The starting design was a 77-residue minibinder against a DNA-binding protein of the excisionase family.

Target: MSVLRATRPALRRPTESESRMALESSRRLGAVVADLDQPGEDGSGQGGAEVVVQVKGQGASESLTIPLSALTLLRMILEEMAQGNAITITPVHAELTTQEGADLLHVSRPFLIKLLEGGEIPYRTVGRHRRVRFDDLMAYKQHTDVARAKVLDELVSQAQELDMGY

Starting design: SIKEEIKELIEELQEAGLDFISARPKKNYFIFYFIFNGFLFKVILFPKEDDDDDSDEERLLKFLARMLNILRRQRRR

Modelled complex:
Amino acid sequence: MSVLRATRPALRRPTESESRMALESSRRLGAVVADLDQPGEDGSGQGGAEVVVQVKGQGASESLTIPLSALTLLRMILEEMAQGNAITITPVHAELTTQEGADLLHVSRPFLIKLLEGGEIPYRTVGRHRRVRFDDLMAYKQHTDVARAKVLDELVSQAQELDMGY
Amino acid sequence: SIKEEIKELIEELQEAGLDFISARPKKNYFIFYFIFNGFLFKVILFPKEDDDDDSDEERLLKFLARMLNILRRQRRR
């Protein structure tokens, strides 16, 4: 149980077998969704907001009705697994570590700590570690992006965050 | 340009309910963050040996296109 306590997210990548399985499953789910979506462009069609799935176990099966949006989430997961990528899903109300917050804001961890200690972003302490709510990180990011877009809009884009300015 | 294409895809994704937040290059991988349906997604992209020629912007573009392809099936452009 303790052998693979990795400190880096890279230890969560799919195996080749999992990627192949995910590719096949993503393809099949796409076809099912296309059939459910009722082919008509811009039709007020169905948007069937729910889908029935059947889960089979060892000699037992159960039919479940789930929202179509949940199937969409599954397709996103399977598509990235098919590419060999790792994916993590967290509720938006969760608290993040300072490293996670820094990565999300595209800044260094020391810079984020400076923002926290300066009162720019609320945080709390759990033991020796700081925790920051995702919502508070996004409020700071949105406020900063709006200010930049207002003055230097050519430099304020998602693409600029691929290059480290911090 | 590729940056203009990225910007257009991000806007289309936002209209379809996906808020792209950031891309963070690391030494051996990329981290993408986005919000969809009330969840924060963190994707760790590992460059494939066959795709070593892709630039960071091309990797982001391909990621955004994959997401949009999934979302387009639920909604007419």

The binder's third strand paired with the target's backbone from A86 to V92. Its first strand lay against target D103 to V107, while its second strand and second helix covered the target helix bearing L73, M76 and E80. All structures and outcomes here were computed, and none was measured in a laboratory.

Each trial added substitutions to the template, the best design so far, and they were carried forward only where stated. Residues are the binder's unless marked as the target's.

## Trial 1

I21Q, V43H, L45H and R66S were predicted to diminish binding. The histidines added hydrogen bonds to target E80 and N85. However, Q21 only grazed target L104 and M138, where isoleucine had nestled, and S66 lost the salt bridge to target E80. The new polar contacts apparently did not repay these losses.

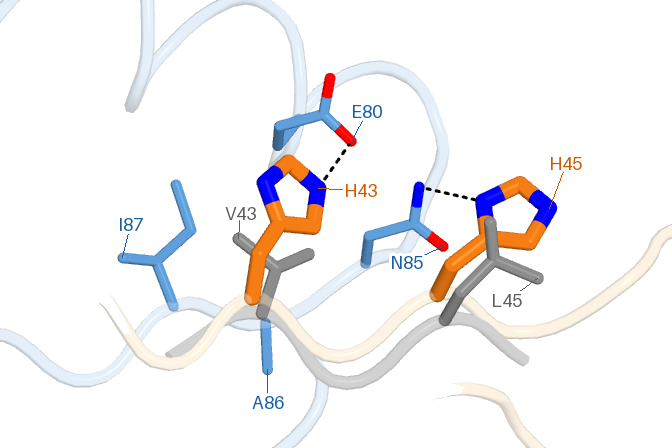
V43H and L45H beside target E80, N85, A86 and I87, with old side chains gray, new ones orange and target residues blue. Each close-up shows one of several predicted models, with close polar atoms joined by dashes; the discussion ignores those that don't recur across predictions.

## Trial 2

F36L and I44E were expected to enhance affinity, and this variant became the template. L36 kept target T72 and L73, exchanging M76 for S69. The strand pairing slid: position 44 moved from target A86 to T88, where glutamate added a hydrogen bond, and L40 now paired with target V92. The new register may have mattered as much as either side chain.

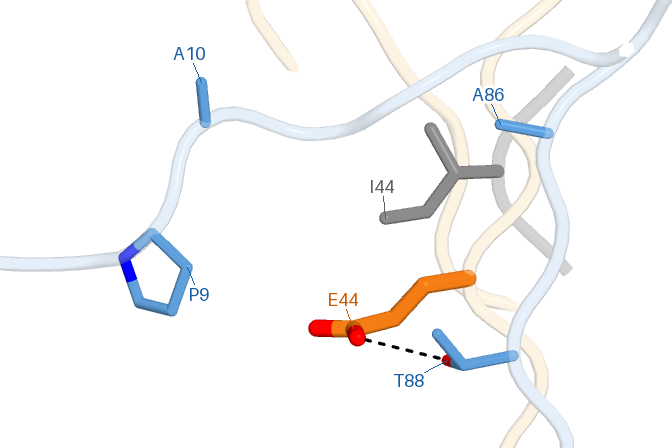
I44E with target P9, A10, A86 and T88.

## Trial 3

For R24L, L36V, R66K and R73Y, the predicted effect was negative. Leucine could not reproduce R24's salt bridge to target D103 or its hydrogen bonds to the backbone of target A102 and V107. The shorter V36 lost target T72 and L73, and Y73 lost a salt bridge to target D37. K66 preserved the bridge to target E80, making it a less likely cause.

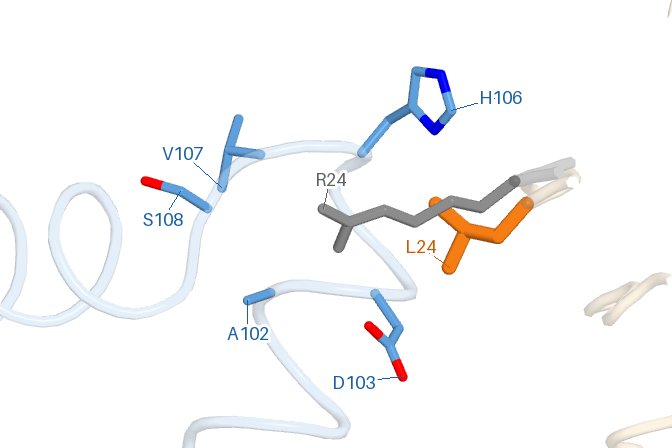
R24L with target A102, D103, H106 and V107.

## Trial 4

F41Y, F46Y, P47A and R73E were predicted to be harmless, though no improvement. Both tyrosines kept the phenylalanines' contacts, and A47 retained the backbone hydrogen bond to target R13. Reversing the charge at 73 swapped a salt bridge with target D37 for one with target R75, suggesting an adaptable position.

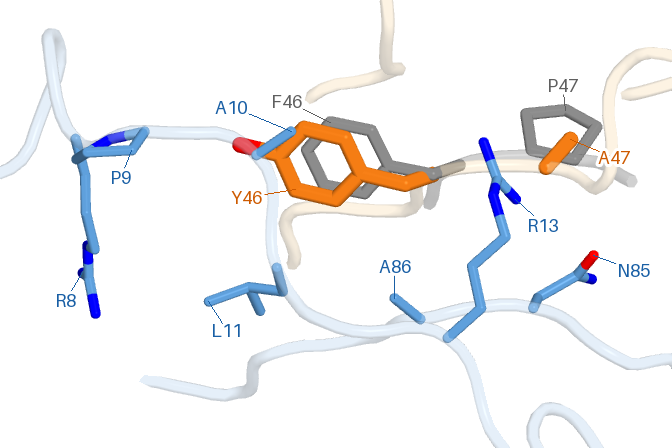
F46Y and P47A with target R8, A10, L11, R13 and A86.

## Trial 5

A23E, E44Y, F46S and I70V were expected to reduce affinity. Y44 left target T88 and took over F46's place against target L11 and A86, as though the strand had slipped to refill a site that serine could not occupy. E23 lost the backbone hydrogen bond to target H106, whereas V70 kept isoleucine's contacts.

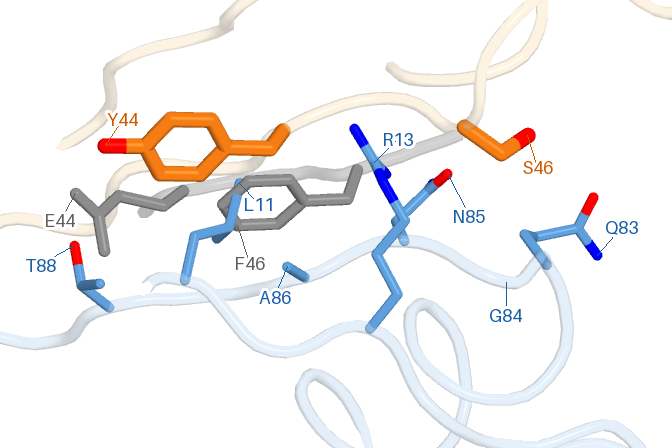
E44Y and F46S with target L11, R13, N85, A86 and T88.

## Trial 6

R24Q, Y33K, E44Y and R73M were predicted to be very harmful. Q24 found no stable partner, and K33 gave up the ring's packing against target D103 and L104. Y44 kept only its backbone pairing with target T88, and M73 traded its salt bridge for contact with target G30. The binder shifted and I21 and S22 also let go, so the first strand's detachment plausibly explained much of the decline.

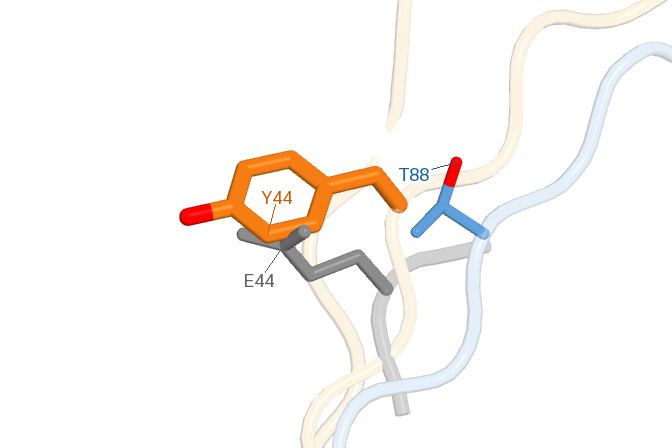
E44Y with target T88.

## Trial 7

F41Y and F46Y, now on their own, were expected to leave affinity about unchanged. Y41 still rested on target L73, I89 and P91, and Y46 on target L11 and A86. Both sites seemed to accommodate a hydroxyl without rewarding it.

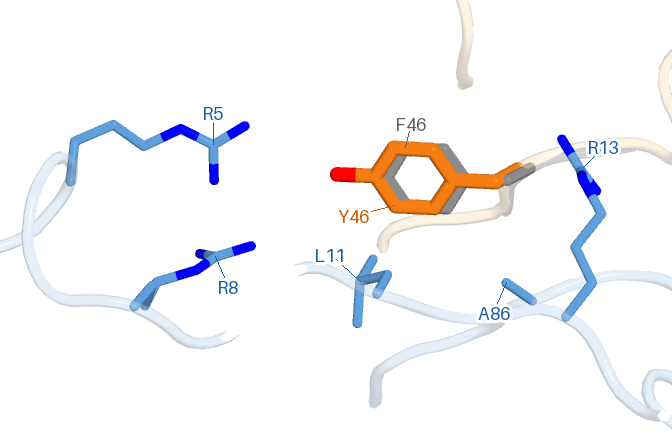
F46Y with target R8, L11, R13 and A86.

## Trial 8

The predicted effect of S22V and Y33E was negative. Valine lacked the hydroxyl that had bonded to the backbone of target L104. E33 lost tyrosine's packing and brought a negative charge near target E100 and D103, probably a poor match. The binder moved, breaking K26's salt bridge to target D103.

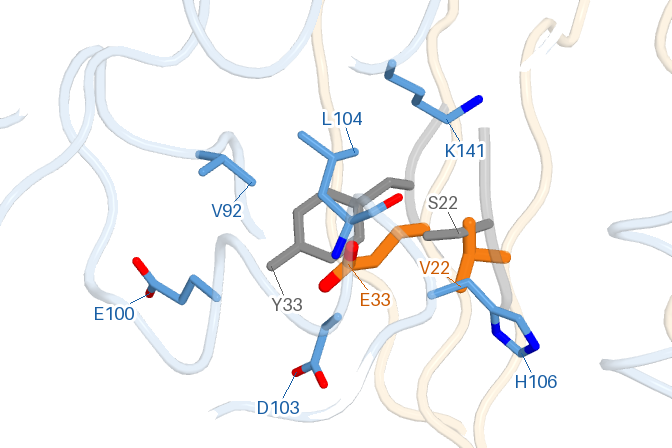
Y33E and S22V with target E100, D103, L104 and H106.

## Trial 9

L18A, K26R, F63L and I70A were predicted to be harmful. R26 maintained the salt bridge to target D103, and L18 had had little contact to lose. L63 scarcely reached target E80, and A70 lost target E79. Smaller side chains on the second helix probably covered the target helix less well, although S22 and R24 also lost hydrogen bonds.

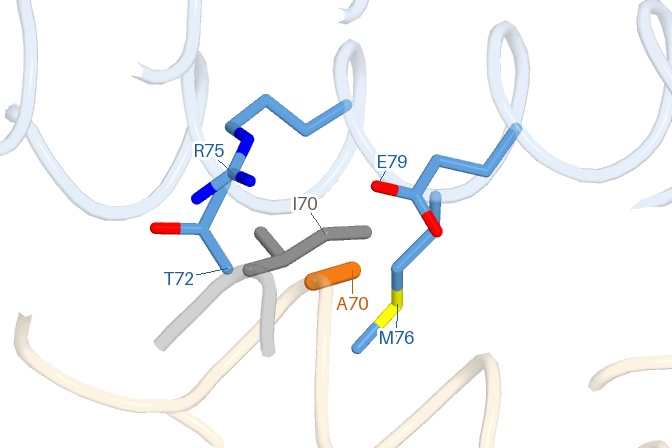
I70A with target T72, R75, M76 and E79.

## Trial 10

With F34S, F41I, K48L and I70L, affinity was expected to fall. S34 no longer touched target L73, I41 lost target P91, L48 lost target G84, and L70 lost target E79. Packing thinned in several places, and R24 and K26 lost polar contacts, so no single substitution could be blamed.

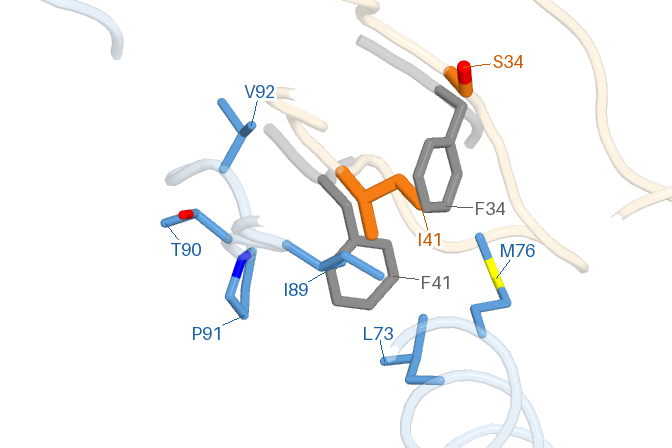
F41I and F34S with target L73, M76, I89 and P91.

## Trial 11

S22H, R24I, F41M and L71Q were predicted to diminish binding. M41 reached the same target residues as phenylalanine, and position 71 remained marginal. H22 and I24 still touched the target but lost the hydrogen bonds and salt bridge around target A102 to V107. Packing alone seemed a poor replacement there.

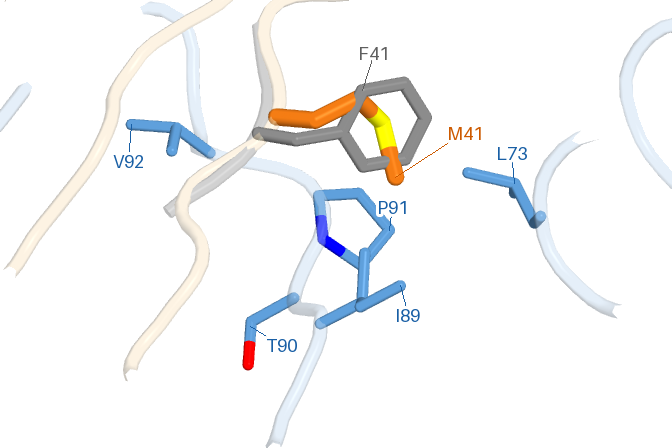
F41M with target L73, I89 and P91.

## Trial 12

F41I and K48W had a negative predicted effect. I41 left target L73, I89 and P91 for I87, while the bulky W48 lost the contacts with target G84 and N85. The binder shifted toward target L155 to Q160, losing L36's packing on target T72 and L73 and L40's pairing with target V92. Either substitution could have unseated it.

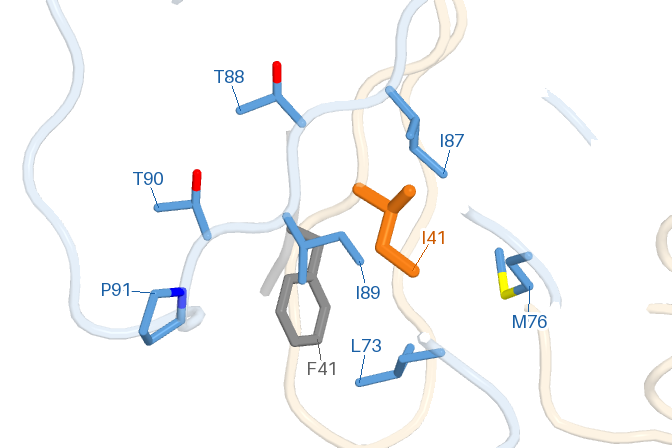
F41I with target L73, I87, I89 and P91.

## Trial 13

E44N and R73Q were predicted to be harmless but brought no gain. N44 kept glutamate's hydrogen bonds to target T88, suggesting that polarity mattered more than charge in this template. Q73 replaced the salt bridge to target D37 with a hydrogen bond to target R75.

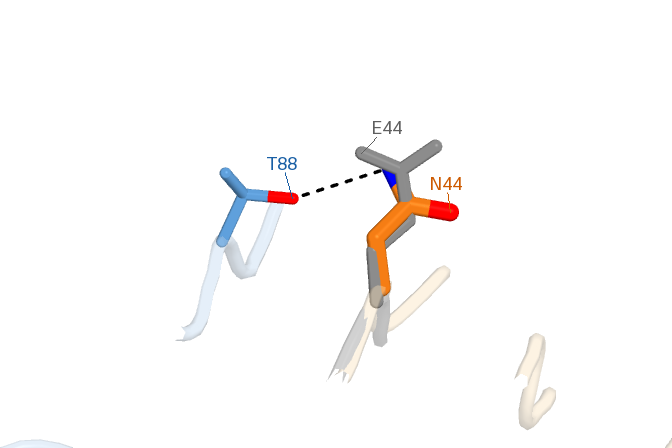
E44N with target T88.

## Trial 14

F39Q, V43A, P47A and M67T were predicted to boost binding, and all were carried into a new template. F39 had lacked a stable contact, whereas Q39 lay against target P91 and hydrogen-bonded to the backbone of target V92. A43 eased away from target I87 and I89, while A47 and T67 kept their predecessors' contacts. The binder resettled, bringing N28, Y29 and E44 against target R8. The smaller A43 may have allowed this, but it was never tried alone.

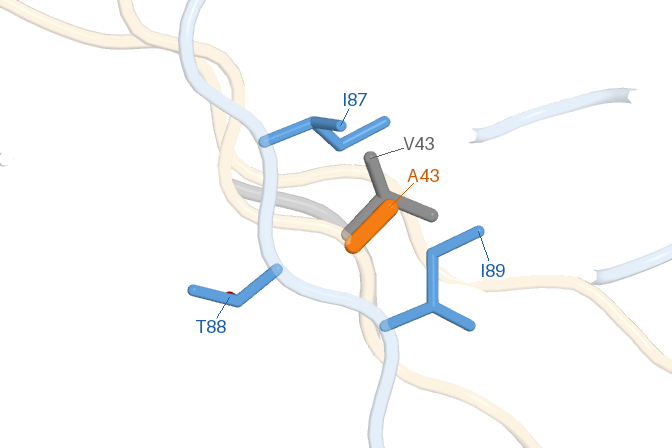
V43A with target I87, T88 and I89.

## Trial 15

P25T, K26R, A43Y and E44S were expected to reduce affinity sharply. Position 25 still made no stable contact, and R26, unlike in trial 9, lost target D103. Y43 pressed against target I87 and I89, while S44 kept only its backbone pairing and forfeited the salt bridge to target R8. N28 and Y29 also left that arginine, suggesting that added bulk or lost charge had disrupted the fit.

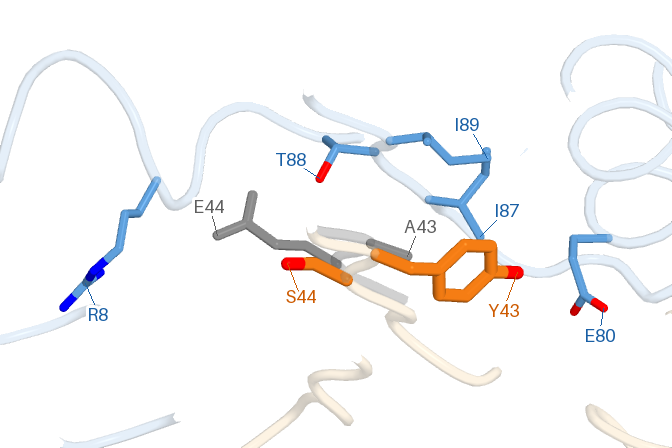
A43Y and E44S with target R8, I87, T88 and I89.

## Trial 16

For E11D, P25V, L40F and E57V, the predicted effect was negative. F40 added contact with target L104, and D11, V25 and V57 newly reached target R148, Q158 and A159, respectively. Yet the binder shifted, and R24 lost target A102, H106 and V107. The new contacts apparently did not make up for that anchor.

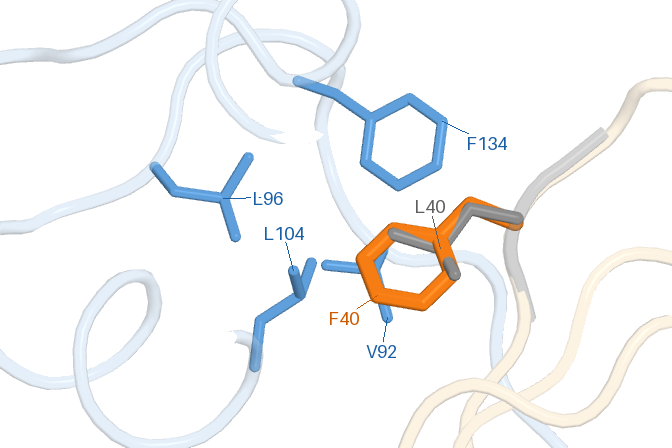
L40F with target V92, L96, L104 and F134.

## The final design

The best design came from trial 14 and carried F36L, F39Q, V43A, I44E, P47A and M67T. It was predicted to bind far better than the starting design, with a confidently modelled interface.

Final design: SIKEEIKELIEELQEAGLDFISARPKKNYFIFYFILNGQLFKAELFAKEDDDDDSDEERLLKFLARTLNILRRQRRR

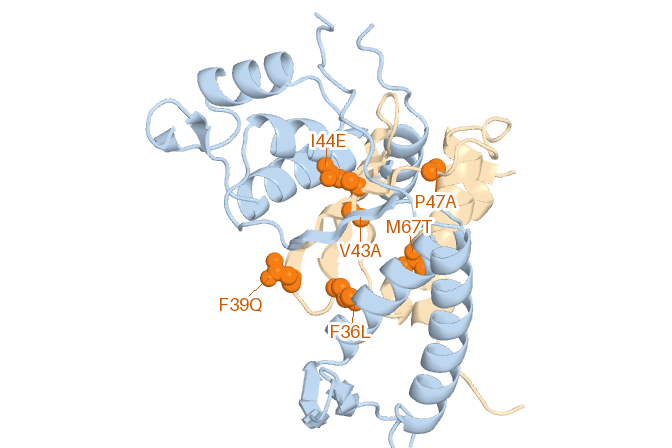
The final complex, with the target pale blue, the binder pale orange and the side chains that differ from the start as orange spheres.

## What this target wants

The predictions favored a binder strand paired with target A86 to V92. Along it, they favored L40 against target V92 and F134, aromatic rings at 41 and 46, a hydrogen-bonding Q39 and a small residue at 43. Position 44 suited a polar side chain reaching target T88, with glutamate also engaging target R8.

Around target D103, the preferred arrangement combined hydrogen-bonding S22, positively charged R24 and K26, and hydrophobic packing from I21 and Y33. Over the target helix, it combined F34, L36, F63 and I70 with a positive charge at 66 facing target E80. Position 73 appeared permissive.

The predictions argued against replacing R24 with an uncharged residue, putting a charge at 33, shrinking the side chains over the target helix, or placing a ring at 43 or 44. Most of these preferences were inferred from grouped substitutions. Across them, new contacts seldom appeared to help when established anchors were lost.